User: A phenylalanine sits on a helix of my target, an acetyltransferase from Mycetocola reblochoni, with several side chains of an 86-residue minibinder gathered around it.

Target: MSIDTVRPVSERDFFLWYPLFSRHAGGTDEAPVSDRIAVQLWQWLTTDAEAIQGRLLLGEDGDVRAVAHVRSVPVTTTATRSLVIDDLFAADPSDTAATIALFDAVTTEARDGGYTTVRWQDDVAELGDAGELVEDLWRELPL

Starting binder: LERLVRVVLIYVKDDPFFDQLKDMPRGTTKAFMYYMLKKLEEIRKEDPEIAEELKEQFYERFSEVVGIPKEEVERMAREVIEENEQ

This is the structural model for those sequences.
């Protein structure tokens, strides 16, 4: 039985969060991700919950086992809400159980909150073929 | 001014939060410095006098925890701004 806890990030979590995010975004100990990028995201995560929210999966000793960044997105044609997972990663890349546990917690939270779907990019190997692959066509105009 | 209140609670209290800095790699320490400077910059837009008080207290606390002279903290602050803002 796991005593793991899932909770929103808070400003006091920077030192737990930053190294994990930096590695996830392609940084290394010697060449971390740009501080401008990480700091901007952290400011959004801690001050702008309507834009994006963070979740931490904590182990029994308070260590972070996994991180998720999620957004609540209204679906205009159905007047429903979708939860979009922008990032989902474990502190230890081999800890697939942590990734799955956090995904399950986020999905449960979304269902209880009245969300109708959870969406993520098909690049989270731990989730395999979960869900349905959705083909959306988007155009992009660089500004 | 909710961001100001959060900065005051984090920066000026003798809070074990800052003790974590002494165990962090240099890259994480610099990232935290940059984060705090950006927070202070936003506070300055609304209340410059409070922003200066908080900055001074932050530098003093940072100096104590990391164990470097305040002049070194001030130099680090200038460096991280230059590195990230051009």
């Amino acid at each position: 039985m796991s005593i793991d806890t899932v909770r929103p990030v808070s400003e006091r979590d920077f030192f737990l969060w930053y190294p994990l995010f930096s590695r996830h975004a392609g940084g290394t100990d010697e060449a971390p991700v740009s501080d401008r990028i990480a700091v901007q995201l952290w400011q959004w995560l801690t001050t702008d919950a309507e834009a994006i929210q963070g979740r931490l999966l904590l182990g029994e000793d308070g260590d972070v086992r996994a991180v998720a960044h999620v957004r609540s997105v209204p679906v205009t044609t159905t007047a429903t809400r979708s939860l979009v997972i922008d990032d989902l990663f474990a502190a230890d890349p081999s800890d697939t159980a942590a990734t799955i546990a956090l995904f399950d917690a986020v999905t449960t939270e979304a269902r209880d909150g009245g969300y109708t779907t959870v969406r993520w990019q098909d690049d989270v190997a731990e989730l395999g073929d979960a869900g349905e692959l959705v083909e959306d066509l988007w155009r992009e105009l660089p500004l | 001014l909710e961001r100001l209140v959060r900065v005051v609670l984090i920066y000026v209290k003798d809070d074990p939060f800052f003790d974590q800095l002494k165990d962090m790699p240099r890259g994480t320490t610099k990232a935290f410095m940059y984060y705090m400077l950006k927070k202070l910059e936003e506070i300055r837009k609304e209340d410059p006098e409070i922003a200066e008080e908080l900055k001074e207290q932050f530098y003093e606390r940072f100096s104590e925890v990391v164990g470097i002279p305040k002049e070194e903290v001030e130099r680090m602050a200038r460096e991280v701004i230059e590195e990230n803002e051009q």

How do the two meet?

Reply: That residue is the target's F15, enclosed by the binder's F17, Q20, L21, M24, T28 and F32. The binder's third helix also lies along target F14, Y18, V39 and W42, and salt bridges reach target E11 and R12. Every structure and outcome here is a computed prediction, with no laboratory measurement behind it.

User: What does D23K do to the binder?

Reply: It is predicted to be tolerated, with little change. Neither aspartate nor lysine at this loop position makes lasting contact with the target, which probably explains why the charge reversal matters so little. The starting design stays.

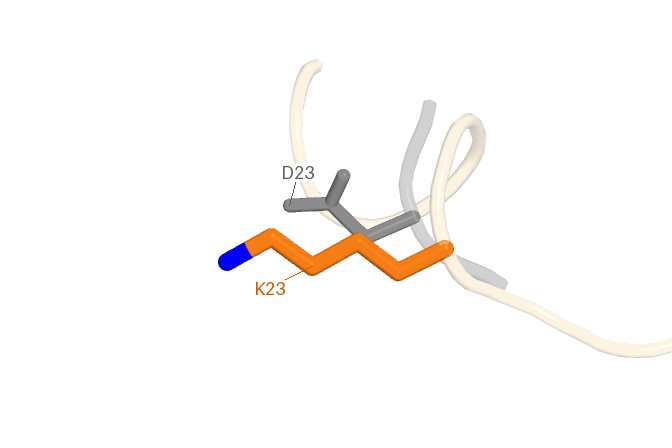
D23K, with no target residue near enough to draw; close-ups show old side chains in gray, new ones in orange and target residues in blue. Here and below, any dashes link polar atoms that lie close in one sampled model; the text follows the consensus of the predictions, so the two can differ.

User: And A31F/K39E?

Reply: This variant is predicted to bind worse, with no reliable placement on the target. In the third helix, A31 fits against target F14 and Y18, while K39 pairs with target E11. Phenylalanine may be too bulky and glutamate may repel E11, but either could be responsible.

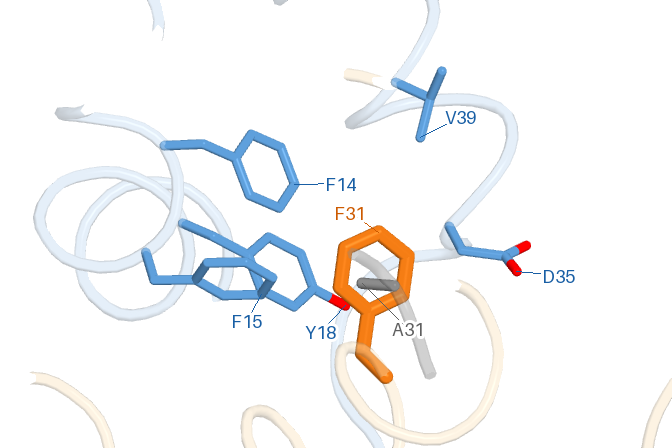
A31F beside target F14, F15 and Y18.

User: What about K30R/A31E?

Reply: The pair is predicted to be severely damaging, again leaving the binding position uncertain. Binder K30 only grazes target D35, and arginine keeps its charge. I suspect A31E more, since it pushes a larger, charged group toward the target's aromatic rings, though it is not tested alone.

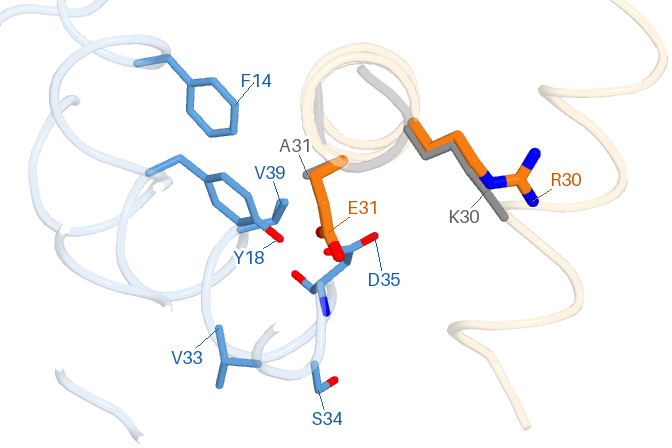
K30R/A31E laid onto the earlier pose, near target F14, Y18 and D35.

User: How does F17I fare?

Reply: It is expected to enhance affinity and becomes the best design so far. In the second helix, F17 touches target R12 and F15, whereas isoleucine keeps only F15. Binder Y11 now settles against both and hydrogen-bonds to the backbone of target F14, so the smaller side chain may make room for the neighboring loop.

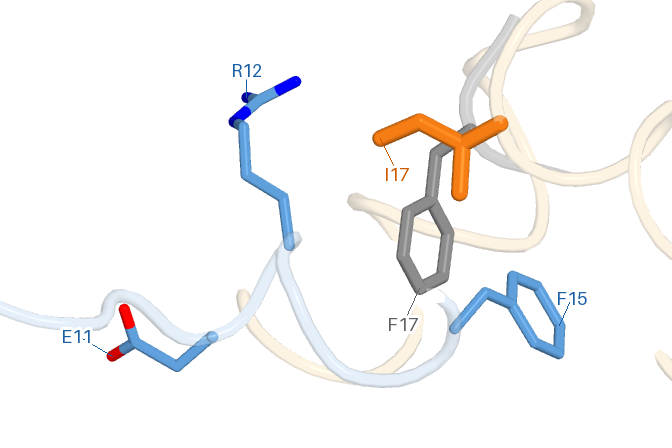
F17I with target E11, R12 and F15.

User: What happens with Y11F/Y35L on top of that?

Reply: It underperforms in silico. Binder Y11 hydrogen-bonds to the backbone of target E11 and F14, but phenylalanine, lacking the hydroxyl, merely brushes E11. At binder position 35, leucine keeps tyrosine's contacts with target F14, V39 and W42 and adds Q43, while losing a hydrogen bond to W42. The loop loses more, making Y11F the likelier cause.

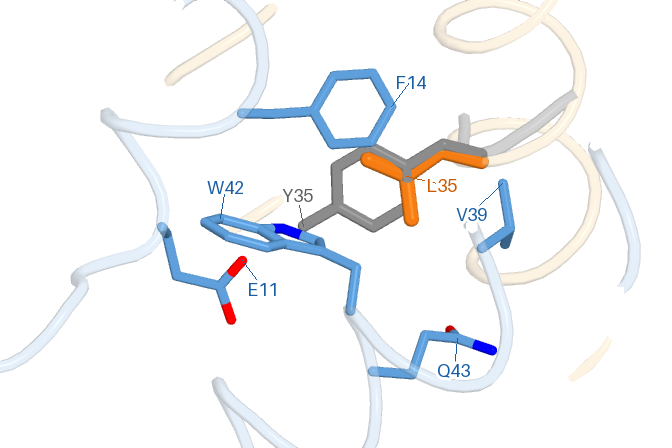
Y35L among target F14, V39, W42 and Q43.

User: And R6H/Y34K?

Reply: These replacements are expected to reduce affinity. Neither residue at binder position 6 holds a steady contact in this background. Binder Y34 lies across target D35, R36 and V39; lysine gains a salt bridge to D35 but loses R36. Binder N84 also loses its hydrogen bond to R36, and binder E83 comes close to the like-charged D35. A broad ring may suit this surface better than an added charge.

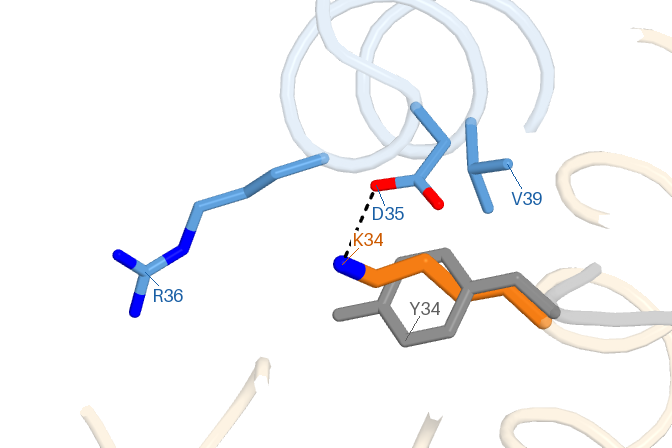
Y34K with target D35, R36 and V39.

User: How about Y11Q/Y34R?

Reply: It is predicted to bind far worse, and no dependable complex emerges. The binder gives up one tyrosine beside target E11, R12 and F15, and another over D35, R36 and V39. Flexible polar side chains may be poor substitutes for those rings, though their effects cannot be separated.

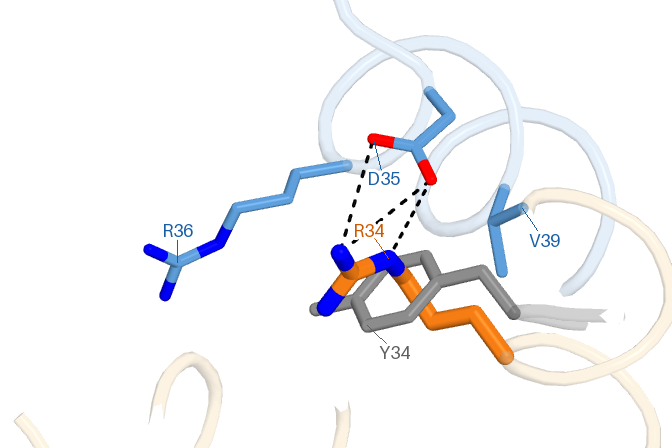
Y34R near target D35, R36 and V39.

User: What does I10Q do?

Reply: The replacement is predicted to be damaging. Glutamine touches target R12 just as isoleucine does, but binder Y11 loses its contacts with target F14 and F15, and binder Q20 leaves F15. The harm seems indirect, perhaps through a shift in the loop. F17I remains the only replacement carried forward.

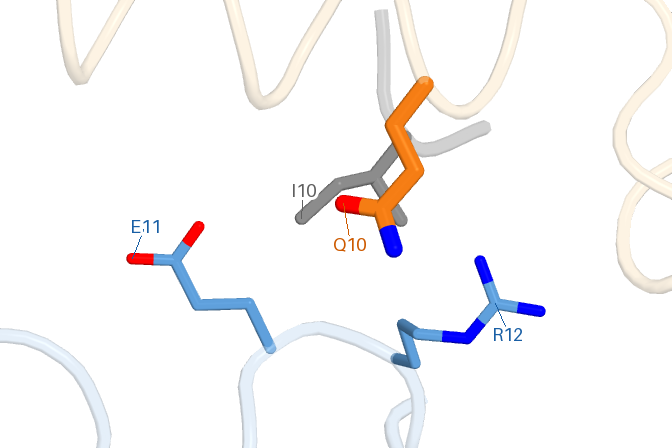
I10Q beside target E11 and R12.

User: And V12R/Y35L?

Reply: This variant outperforms in silico and is now the best design so far. Binder position 12 has no lasting target contact as valine or arginine. Leucine again nestles among target F14, V39, W42 and Q43. Binder D15 gains a salt bridge to target R12, although binder Y11 lets go of target F14 and F15. Neither replacement can take sole credit, but leucine evidently can suit this largely hydrophobic patch.

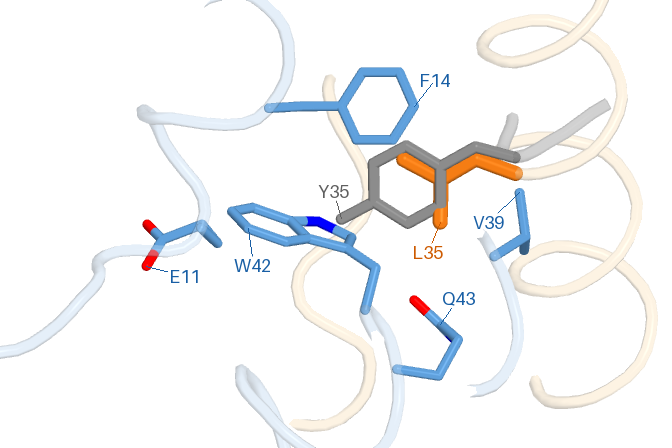
Y35L surrounded by target F14, V39, W42 and Q43.

User: From there, what about Q20V/L35V?

Reply: A large drop in affinity is expected, and the binder has no convincing placement. Its Q20 rests against target F15, and its L35 reaches target F14 and W42. Valine is shorter than both and less comfortable in a helix, so it may leave gaps or unsettle the fold.

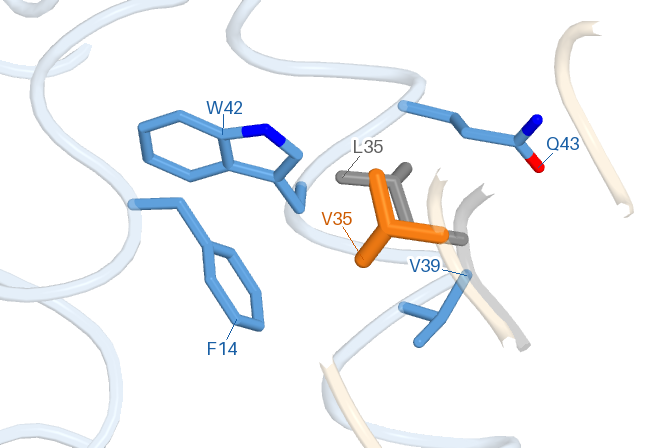
L35V with target F14, V39, W42 and Q43.

User: What comes of I10Q/D14L?

Reply: Predicted binding is about unchanged, so the pair is not kept. Neither original loop residue has a steady target contact here. Glutamine skims target T47 and leucine meets target E11, as does binder K13. Meanwhile, binder Y11 loses E11 and binder D15 loses its salt bridge. The gains and losses may cancel.

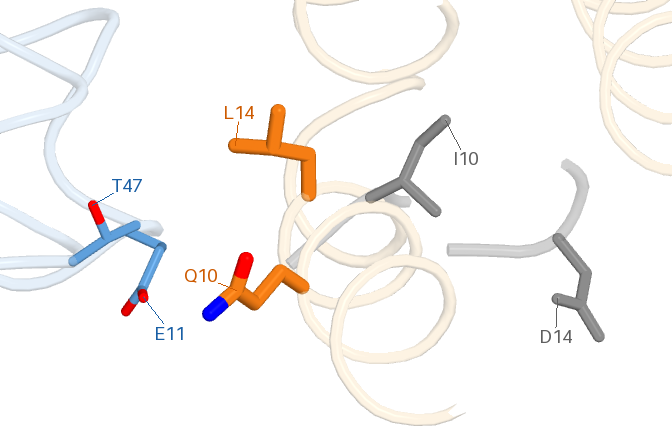
I10Q/D14L near target E11 and T47, with the old binder laid onto the new pose.

User: And T28I/L35N?

Reply: That variant underperforms badly in silico, with no trustworthy pose. Binder T28 sits against target F15 and Y18, where isoleucine adds bulk. Asparagine puts a short polar amide where leucine meets target F14, V39 and W42. Poor hydrophobic packing is plausible, though T28I may contribute.

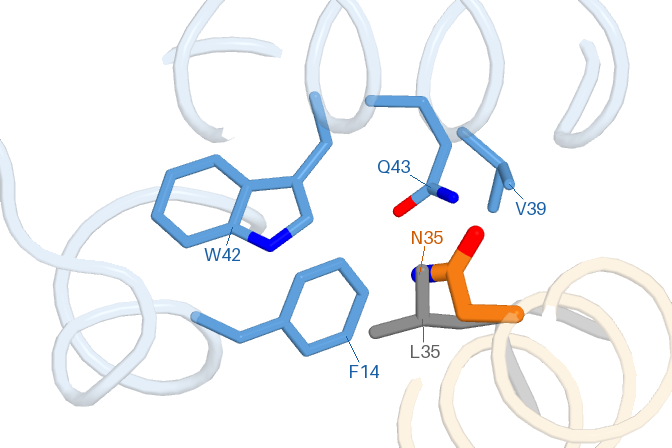
L35N laid onto the earlier pose, among target F14, V39, W42 and Q43.

User: What about G27A/E42Q?

Reply: The pair is predicted to be advantageous, giving a new best design so far. Both lie in the third helix. Glycine only grazes target Y18 and D35, whereas alanine rests its methyl group against target P32 and generally favors a helix. Binder E42 has no steady partner, but glutamine hydrogen-bonds to target Q43. Either or both could account for the gain.

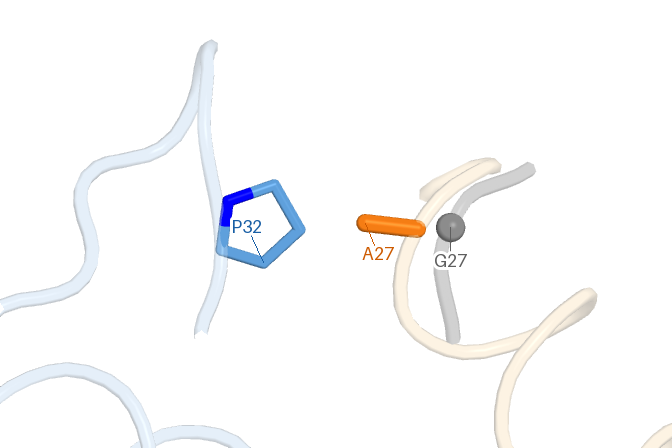
G27A beside target P32.

User: How does D14L do alone on this design?

Reply: It is predicted to be highly damaging. Neither side chain holds onto the target, yet binder L9 loses contact with target E11, and binder Y11 loses its hydrogen bonds there. Aspartate may help shape the loop. The earlier, tolerated variant also carries I10Q and has a different background, so the cost appears to depend on context.

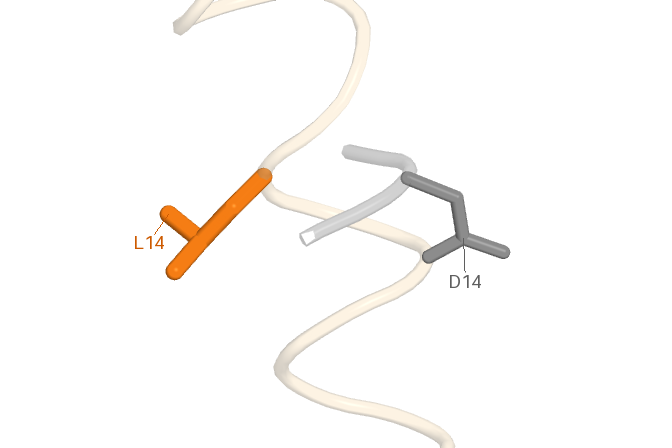
D14L, with the old binder laid onto the new pose and no target residue near enough to draw.

User: And Y11N/L35Y?

Reply: It is predicted to bind worse. Asparagine keeps none of binder Y11's contacts with target E11 and R12. Tyrosine at binder position 35 covers the same patch as leucine and restores the hydrogen bond to target W42, but the binder's Q42 and N84 lose hydrogen bonds to target Q43 and D35, respectively. Since tyrosine fits there in earlier designs, I suspect Y11N more.

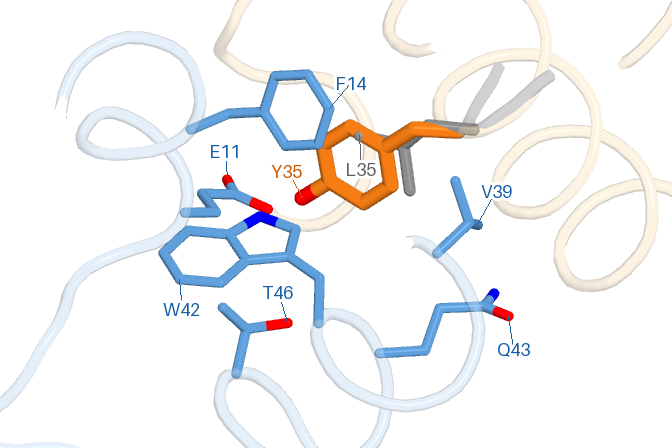
L35Y with target F14, V39, W42 and Q43.

User: What does L21E do?

Reply: It is expected to reduce affinity sharply, and the complex is no longer predicted with confidence. L21, in the second helix, is part of the enclosure around target F15. Burying a carboxylate against that ring is probably costly, and it may disturb the binder's own core too.

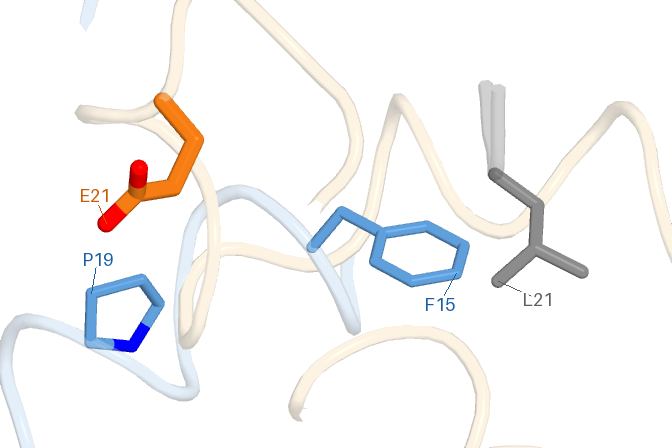
L21E laid onto the earlier pose, near target F15 and P19.

User: And D15G?

Reply: This replacement underperforms by a wide margin in silico. Glycine removes the salt bridge to target R12. Binder L9 also loses target E11, and binder Y11 loses contact with target R12 and a hydrogen bond to E11. Binder K39 gains a salt bridge to E11, apparently too little to compensate for what may be a looser loop.

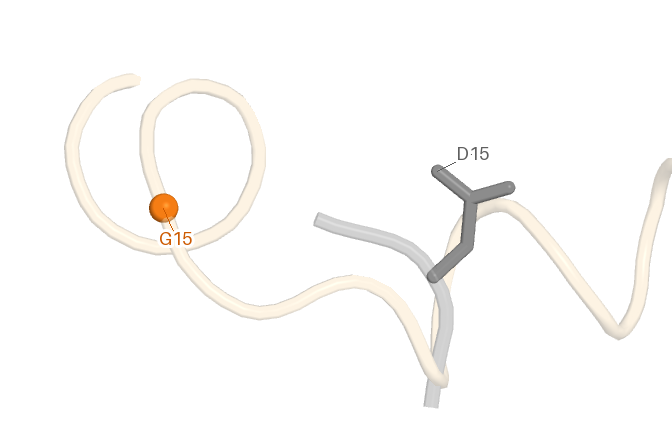
D15G, with the old binder laid onto the new pose and no target residue near enough to draw.

User: Which design is best overall?

Reply: The one carrying V12R/F17I/G27A/Y35L/E42Q. It has a confidently modelled interface and is predicted to bind far better than the start.

Final binder: LERLVRVVLIYRKDDPIFDQLKDMPRATTKAFMYLMLKKLEQIRKEDPEIAEELKEQFYERFSEVVGIPKEEVERMAREVIEENEQ

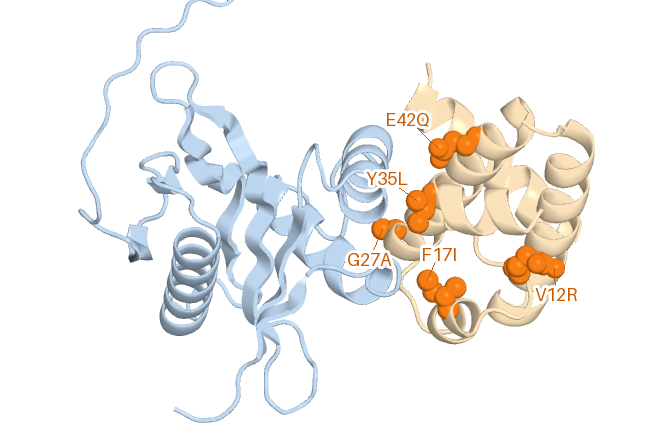
The final complex, with the target pale blue, the binder pale orange and side chains that differ from the start as orange spheres.

User: So what does this target want from a binder?

Reply: The predictions favor a largely hydrophobic enclosure around target F15, built from binder I17, Q20, L21, M24, T28 and F32, with isoleucine preferred to phenylalanine at 17. Along the third helix, they favor small alanines at 27 and 31, facing target P32 and the F14 and Y18 rings, a tyrosine at 34 over target D35, R36 and V39, and a sizable hydrophobic residue such as leucine at 35, against target F14 and W42.

At the edges, the favored design uses polar partners: binder Y11 for target E11, binder D15 for target R12, binder Q42 for target Q43, and binder N84 for the backbone of target D35 and R36.

The predictions argue against a negative charge at binder position 21 and against disturbing the loop from 10 to 15, where even residues without target contacts can matter. With less certainty, because the evidence comes from paired replacements, they also disfavor losing Y11, bulk or charge at 31, a positive charge at 34, and short or polar side chains at 35.